Researcher: The target is a PqqD family protein, with this sequence: MLAMKIEISDEVLFQEVSGETVLLDLASEQYFGLDAVGTRVWQLLGAGASAEAVVETLLEEYEVEREQLAADIDELLGRLAEAGLIRIVDEAGD

The starting binder is a nanobody, numbered sequentially along its chain: QVQLVESGGGLVQAGGSLRLSCAASGYLDDNYILGWFRQAPGKEREGVAAMNNDGDSTLYADSVKGRFTISRDKGKNTVYLQMDSLKPEDTATYYCAALDAQYRGRPDWQWGQGTQVTVSS

Computed backbone of the complex, before any changes:
């Protein structure tokens, strides 16, 4: 379901370090790390991109097949949602 | 390492404002997260506000949202906390803090000595 709307948590702070991202939860003082690809996904989500737009953008930036990229992005989004870093909103276009 | 010195605390009436400053000595590269914490007597320290290096990601405790603003002046190597609409429950020692996000282990904040803020009713 790549047409999903995604809301970034307003309870974390991000900091980029050498092309990767550290996400800090101030209340728990815990980190979550994103590698270079995850950092790019986070940037696009912060700019308001849908999951579909993220996949389309990354297809232009990386040499990867669409099906594999979509699966990898779905897995990443699932992990972010489980960690409370994003909220996935099911829209009519699913 | 960075050393942090807070100033600007004091006694203020409810509804008033204070601006805390935190002078950083030493090197603050582009990897530091900056923040303010507070601790009231008999309570655990709590995060109040934080900002990333570029200032485009900020975070506030719910109890201070809309009333407090974190900012910095990179040229003066100084972090600020503007506190408006102060309430007696904001009474605490306020600590400036810096976190080097380059190291991915458990967060290890570097703390200032603290400055007292007392809000009278």
């Amino acid at each position: 379901m790549l047409a999903m709307k995604i809301e970034i948590s307003d309870e974390v702070l991000f900091q980029e370090v050498s092309g990767e991202t550290v996400l800090l939860d101030l209340a728990s003082e815990q980190y979550f790390g994103l590698d270079a690809v995850g950092t790019r996904v986070w940037q696009l989500l912060g700019a308001g991109a849908s999951a579909e737009a993220v996949v389309e953008t990354l297809l232009e930036e990386y040499e990867v097949e669409r099906e594999q990229l979509a699966a990898d992005i779905d897995e990443l989004l699932g992990r972010l949602a489980e960690a409370g870093l994003i909220r996935i909103v099911d829209e009519a276009g699913d | 390492q960075v050393q942090l010195v807070e100033s600007g605390g004091g006694l203020v009436q409810a509804g008033g404002s204070l601006r805390l400053s935190c002078a950083a000595s030493g090197y603050l590269d582009d990897n530091y997260i900056l923040g303010w914490f507070r601790q009231a007597p008999g309570k655990e320290r709590e995060g109040v506000a934080a900002m990333n290096n570029d200032g485009d990601s900020t975070l506030y405790a719910d109890s201070v949202k809309g009333r407090f603003t974190i900012s910095r002046d990179k040229g003066k190597n100084t972090v600020y906390l503007q506190m408006d609409s102060l309430k007696p429950e904001d009474t605490a020692t306020y600590y400036c803090a810096a976190l080097d996000a380059q190291y991915r282990g458990r967060p290890d904040w570097q703390w200032g000595q603290g400055t007292q803020v007392t809000v009278s009713s």

Modeller: All structures and outcomes here are computed, with each effect coming from a comparison of predicted interfaces rather than a measurement.

Researcher: Does N52L+N53Y+Q102K strengthen the binder's hold on the target?

Modeller: No, predicted binding gets weaker, and the start remains the running best. In the binder's CDR2, N52 hydrogen-bonds to the backbone of target F14, and N53 makes a backbone hydrogen bond with target Q15. Q102, in CDR3, only grazes target V17. The variant has no reliable pose. Leucine cannot hydrogen-bond through its side chain, which may matter, but any of the three mutations could be responsible.

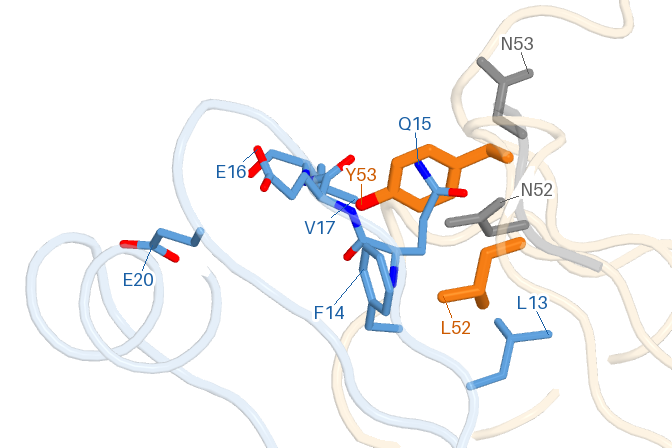
N52L and N53Y overlaid on the earlier pose near target L13, F14 and Q15, with old side chains gray, new ones orange and target residues blue. Throughout, dashed lines are the polar contacts of just the one model drawn; the text goes by what most predictions agree on, which may be fewer bonds.

Researcher: Is Y32G, in CDR1, a gain-of-affinity mutation?

Modeller: Yes, predicted affinity improves, making this the running best. The tyrosine only brushes target Q15, and the glycine lies lightly against target Q15, V17 and V22. The pose shifts: binder I33 trades target Q15 for V22, binder N53 packs against target Q15, and framework G47 gains a backbone hydrogen bond with target E29. Binder F37 and N52 lose some packing. Removing a bulky ring that contributes little may let the binder settle into a better fit.

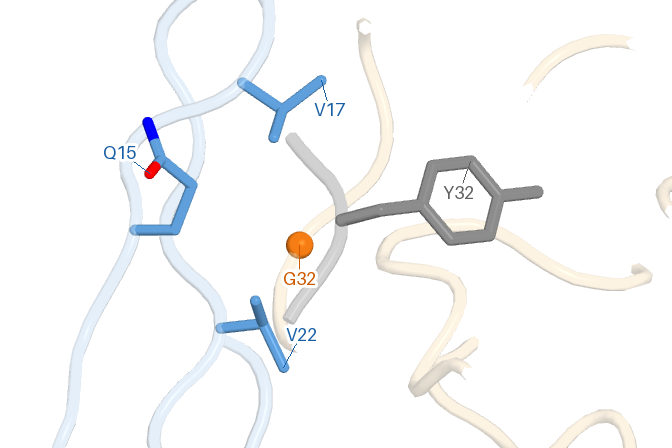
Y32G near target Q15, V17 and V22, with the old binder overlaid on the variant's pose.

Researcher: Suppose we introduce N52R+S57L. Is binding predicted to drop?

Modeller: Yes, sharply, and no dependable pose emerges. Both sites are in CDR2, where N52 bonds to the backbone of target F14 and S57 just reaches target L13. Arginine can donate hydrogen bonds, but it may be too long to make this one. The leucine's share is unknown.

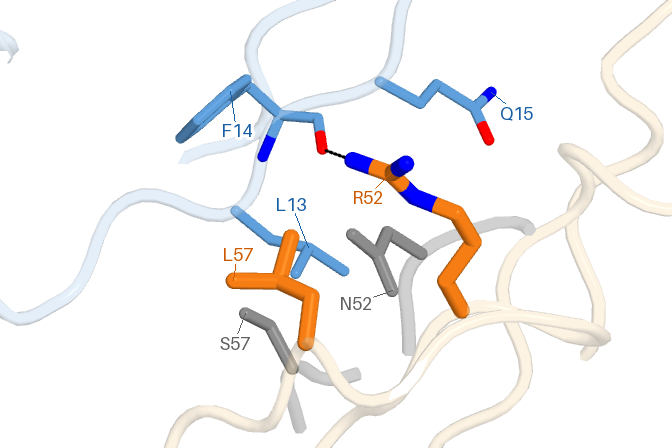
N52R and S57L beside target L13, F14 and Q15.

Researcher: Is binding lower or higher after D54H+W109Q?

Modeller: Lower, in the prediction. In CDR2, histidine keeps a hydrogen bond and packing with target Q15 but loses the aspartate's backbone bond. In CDR3, W109 covers target L24 and Y31, whereas glutamine finds no lasting contact. Binder N52 and N53 also lose their backbone bonds with target F14 and Q15. Despite some new contacts elsewhere, the likely costs are a disrupted bonding network and lost hydrophobic cover.

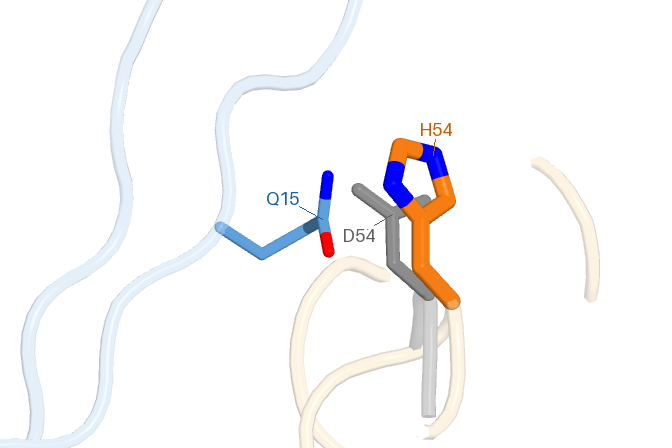
D54H beside target Q15.

Researcher: Does D30N+L59M+P107T tighten the binder's grip?

Modeller: Yes, modelled binding strengthens, and all three carry forward. Position 30 in CDR1 skims target V17 either way. In CDR2, M59 keeps target E11 and L13 and swaps V12 for L26, a nonpolar surface suited to flexible methionine. In CDR3, T107 keeps target V22 and G33 but loses Y31, while binder A101 loses packing too. These contacts don't single out a cause.

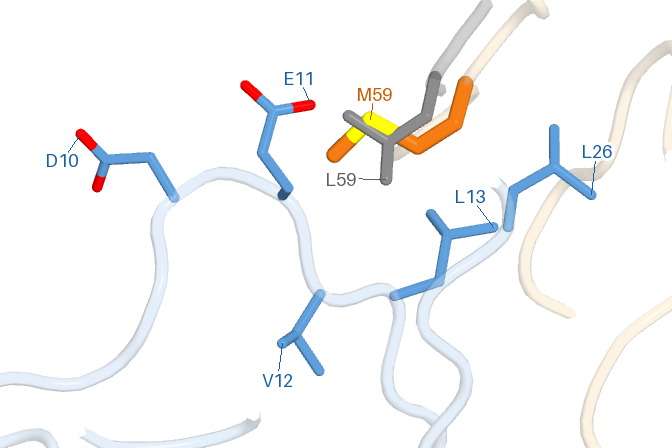
L59M among target E11, V12, L13 and L26.

Researcher: Does S57Y count as an affinity gain?

Modeller: No, it greatly reduces predicted affinity. Serine hardly reaches target L13, while tyrosine packs against target L13 and F14, and binder M59 picks up target V12. The added contacts don't explain the loss. A rigid ring may be awkward to accommodate here.

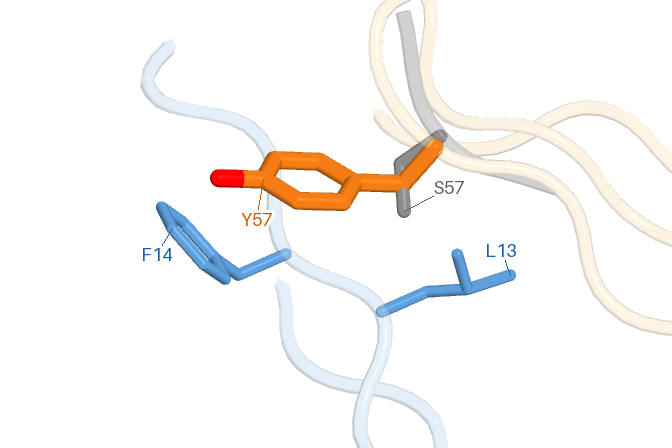
S57Y beside target L13 and F14.

Researcher: With N52Y+D108W, should we expect binding to fall?

Modeller: Yes, it is predicted to fall steeply, with no trustworthy pose. Binder N52 bonds to the backbone of target F14 and packs against target Q15, while D108 in CDR3 hydrogen-bonds to target Y31. Large aromatics probably cannot reproduce the geometry of these short polar side chains, though their separate effects are unknown.

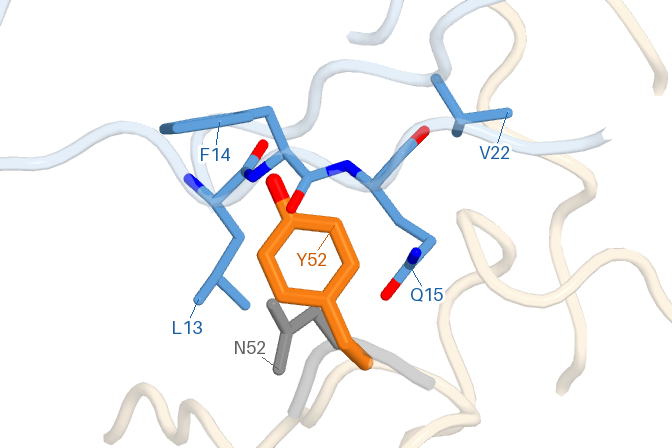
N52Y overlaid on the earlier pose near target L13, F14, Q15 and V22.

Researcher: After S57M, is binding lower or higher?

Modeller: Neither; the prediction is essentially the same, so the running best keeps serine. Methionine extends serine's faint touch on target L13 into packing against target L13 and F14. Tyrosine reaches the same residues and fares much worse, suggesting that a flexible chain is easier to fit. Extra contact alone brings no clear gain.

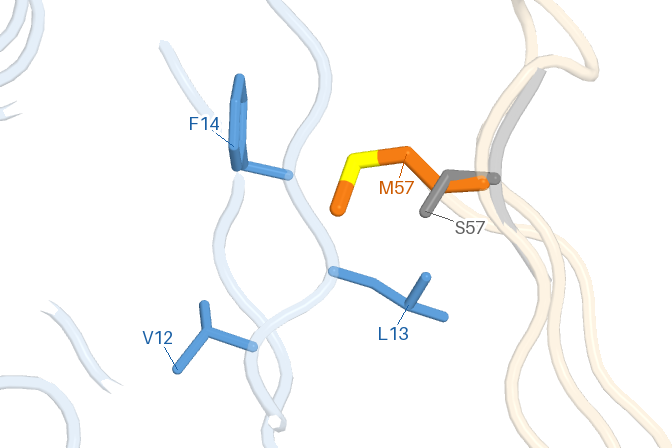
S57M beside target V12, L13 and F14.

Researcher: Does G32Y+N52M+Q102H make the binder hold on more firmly?

Modeller: No, computed binding gets much weaker, and the pose becomes uncertain. This restores the CDR1 tyrosine whose removal helped. It also replaces binder N52, which bonds to the backbone of target F14, and Q102, which now hydrogen-bonds to target E20. Renewed bulk and the loss of asparagine's amide are both plausible causes.

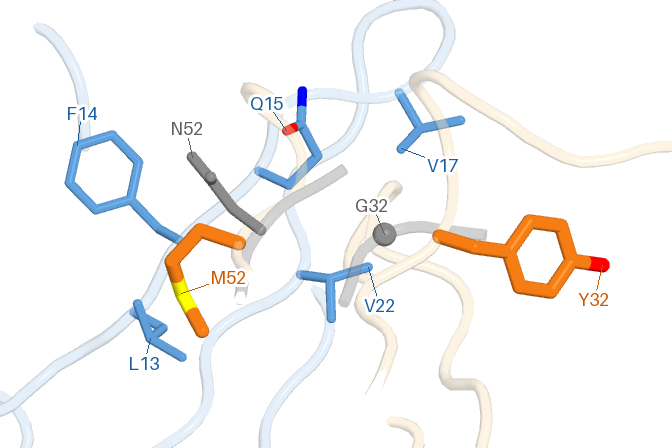
N52M and G32Y overlaid on the earlier pose near target F14, Q15, V17 and V22.

Researcher: Is I33R+T107V an affinity-raising pair?

Modeller: No, predicted affinity is far lower, and the binder cannot be placed reliably. I33 in CDR1 rests on a hydrophobic patch of target L13, V22, L23 and L24. Putting a charge there is probably costly. Valine resembles T107, which lies against target V22 and G33, so it seems the milder change, but it isn't tested alone.

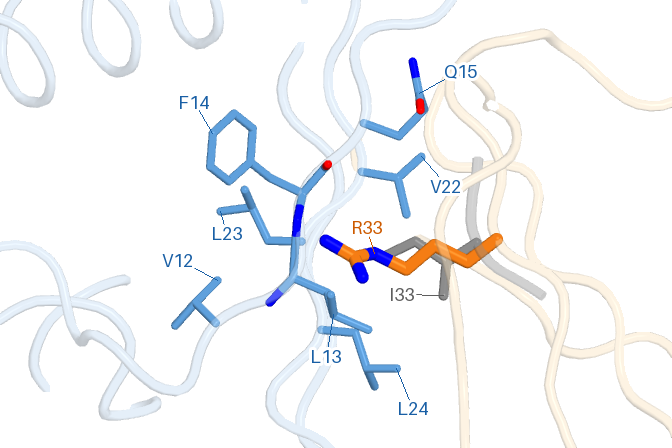
I33R overlaid on the earlier pose near target L13, V22, L23 and L24.

Researcher: Assume I33V+N53M goes in. Is a drop in binding predicted?

Modeller: Yes, a large one, without a credible pose. Valine stays hydrophobic but is shorter than isoleucine and may underfill that same target patch. Methionine replaces binder N53, which packs against target Q15 and shares a backbone hydrogen bond with it, so the CDR2 loop might also be disturbed.

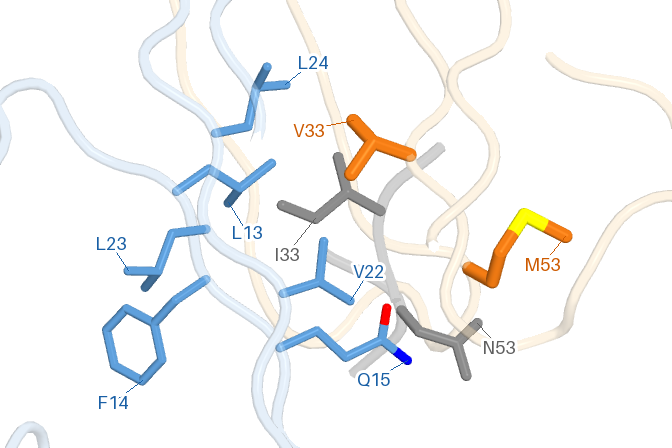
I33V and N53M near target L13, Q15, V22 and L24.

Researcher: Where does N52V+W109F leave binding, lower or higher?

Modeller: Much lower by prediction, with no settled pose. Valine is close to asparagine in size but has no side-chain group to bond with the backbone of target F14. Phenylalanine offers less surface than tryptophan for covering target L24 and Y31. Either shortfall could contribute.

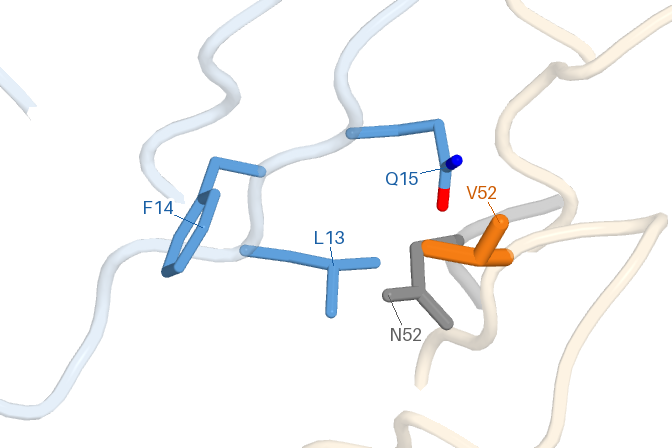
N52V beside target L13, F14 and Q15.

Researcher: Does N31T+S57M strengthen the hold on the target?

Modeller: Yes, predicted binding strengthens, and this becomes the running best. Binder M57 again packs against target L13 and F14. Position 31 in CDR1 only grazes target V17 before and after, while binder A101 regains packing on that valine. Since S57M alone is neutral, N31T appears to make the difference, by itself or together with methionine, perhaps by subtly repositioning the loops.

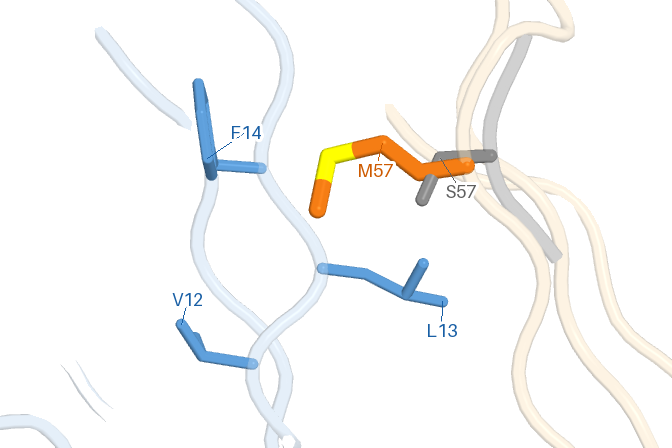
S57M next to target V12, L13 and F14.

Researcher: Would N52F+D108P be a gain in affinity?

Modeller: No, modelled affinity falls a long way, and no convincing pose remains. Neither new side chain can supply the original hydrogen bonds, from binder N52 to the backbone of target F14 and from binder D108 to target Y31. Proline may also constrain CDR3 unfavorably.

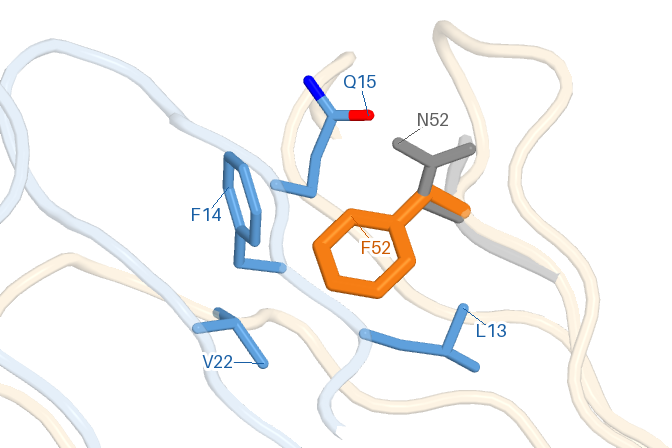
N52F overlaid on the earlier pose near target L13, F14, Q15 and V22.

Researcher: If D100L+Q102L is introduced, is binding predicted to drop?

Modeller: No, it's predicted to rise, and both mutations join the running best. Position 100 only brushes target V22 either way, and L102 gives up glutamine's hydrogen bond to target E20 without finding a stable contact. However, binder R104 and G105 gain backbone hydrogen bonds with target E20, and T107 moves from target V22 to Y31. The benefit therefore seems indirect, perhaps through a better CDR3 shape or the removal of a negative charge near that glutamate.

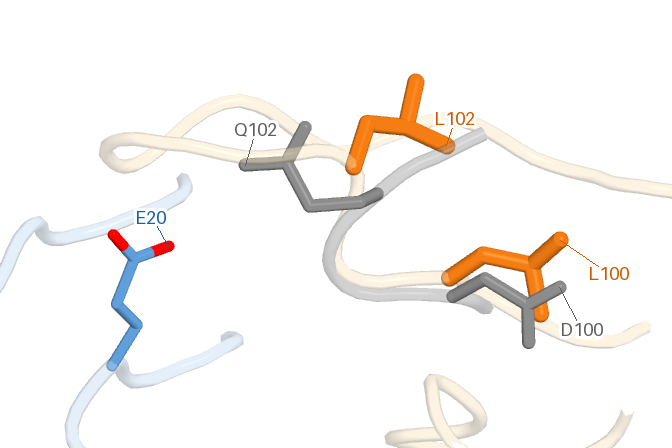
D100L and Q102L with target E20.

Researcher: Is binding higher or lower with D29F+I33L+L99F?

Modeller: Far lower, as computed. Position 29 in CDR1 still just skims target V17. Binder L33 keeps target L13, V22 and L24 and adds F14, while F99 in CDR3 keeps leucine's partners, target V22 and Y31. But binder T107 loses target Y31 and F32, and D108 loses its hydrogen bond to target Y31. Differently shaped hydrophobic side chains may nudge that part of CDR3 out of place.

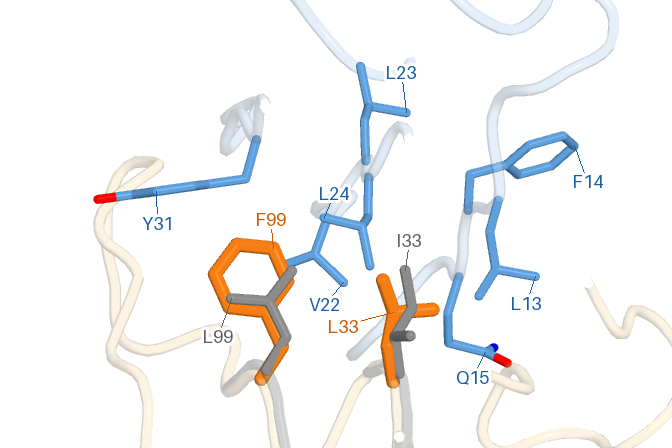
I33L and L99F among target L13, F14, V22, L24 and Y31.

Researcher: Does N52E+D54V+G105S give the binder a stronger hold?

Modeller: No, predicted binding gets much weaker, and the pose is unresolved. Glutamate lacks the amide that binder N52 offers the backbone of target F14. Valine removes the polar side chain that binder D54 presents to target Q15. Serine may restrict the loop where binder G105 makes a backbone bond with target E20. The three effects can't be separated.

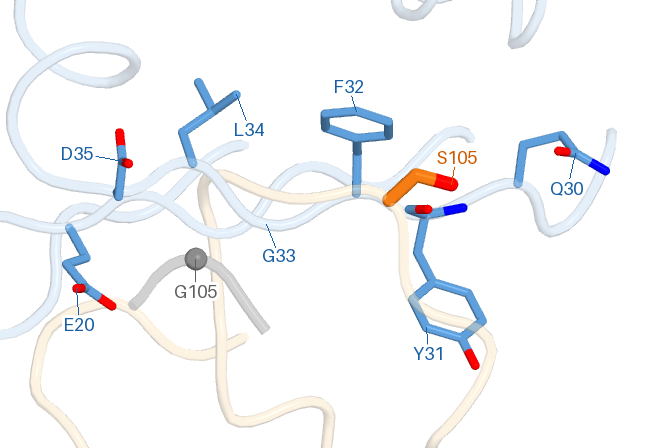
G105S overlaid on the earlier pose near target E20, Y31, F32 and G33.

Researcher: Is I33R+L99V+G105T a gain-of-affinity combination?

Modeller: No, it reduces predicted affinity severely and leaves no reliable pose. Arginine again brings charge to target L13, V22 and L24. Valine shortens the side chain that meets target V22 and Y31, and branched threonine may hinder the backbone bond with target E20. Both I33R variants fare badly, which casts suspicion on arginine without isolating it.

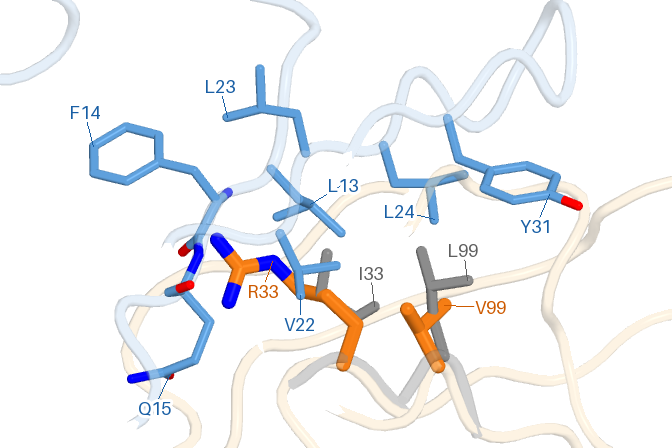
I33R and L99V overlaid on the earlier pose near target L13, V22, L24 and Y31.

Researcher: Which design is best overall?

Modeller: The one carrying D30N+N31T+Y32G+S57M+L59M+D100L+Q102L+P107T. It is predicted to bind far better than the start, with a confidently modelled interface. Its sequence is: QVQLVESGGGLVQAGGSLRLSCAASGYLDNTGILGWFRQAPGKEREGVAAMNNDGDMTMYADSVKGRFTISRDKGKNTVYLQMDSLKPEDTATYYCAALLALYRGRTDWQWGQGTQVTVSS

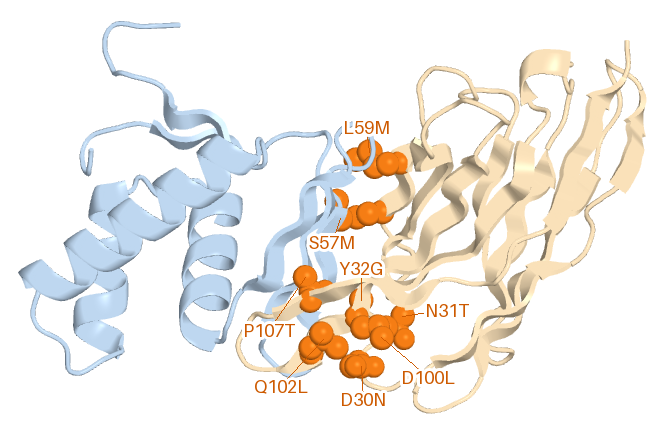
The final complex, with the target pale blue, the binder pale orange and side chains that differ from the start as orange spheres.

Researcher: What does this target want from a binder?

Modeller: The predictions favor well-fitted hydrophobic side chains over the target's strands. Binder I33 covers target L13, V22 and L24, while binder L99 and W109 enclose target Y31 and its nonpolar neighbors. Methionines at binder 57 and 59 lie around target L13, and binder F37 and A50 meet target L26.

They also favor short polar residues where hydrogen bonds form: binder N52, N53 and D54 along target F14 and Q15, and binder D108 at target Y31. Binder R104 and G105 bond to target E20 through the backbone, as binder G47 does to target E29. Glycine is preferred to tyrosine at binder 32, and leucines at 100 and 102 help as a pair despite little direct contact.

The predictions argue against tyrosine at binder 57, charge or altered shape at 33, and shrinking W109. Every variant replacing N52 also fares worse. Only the case against tyrosine at 57 rests on a single mutation, so the other warnings are inferences from combinations.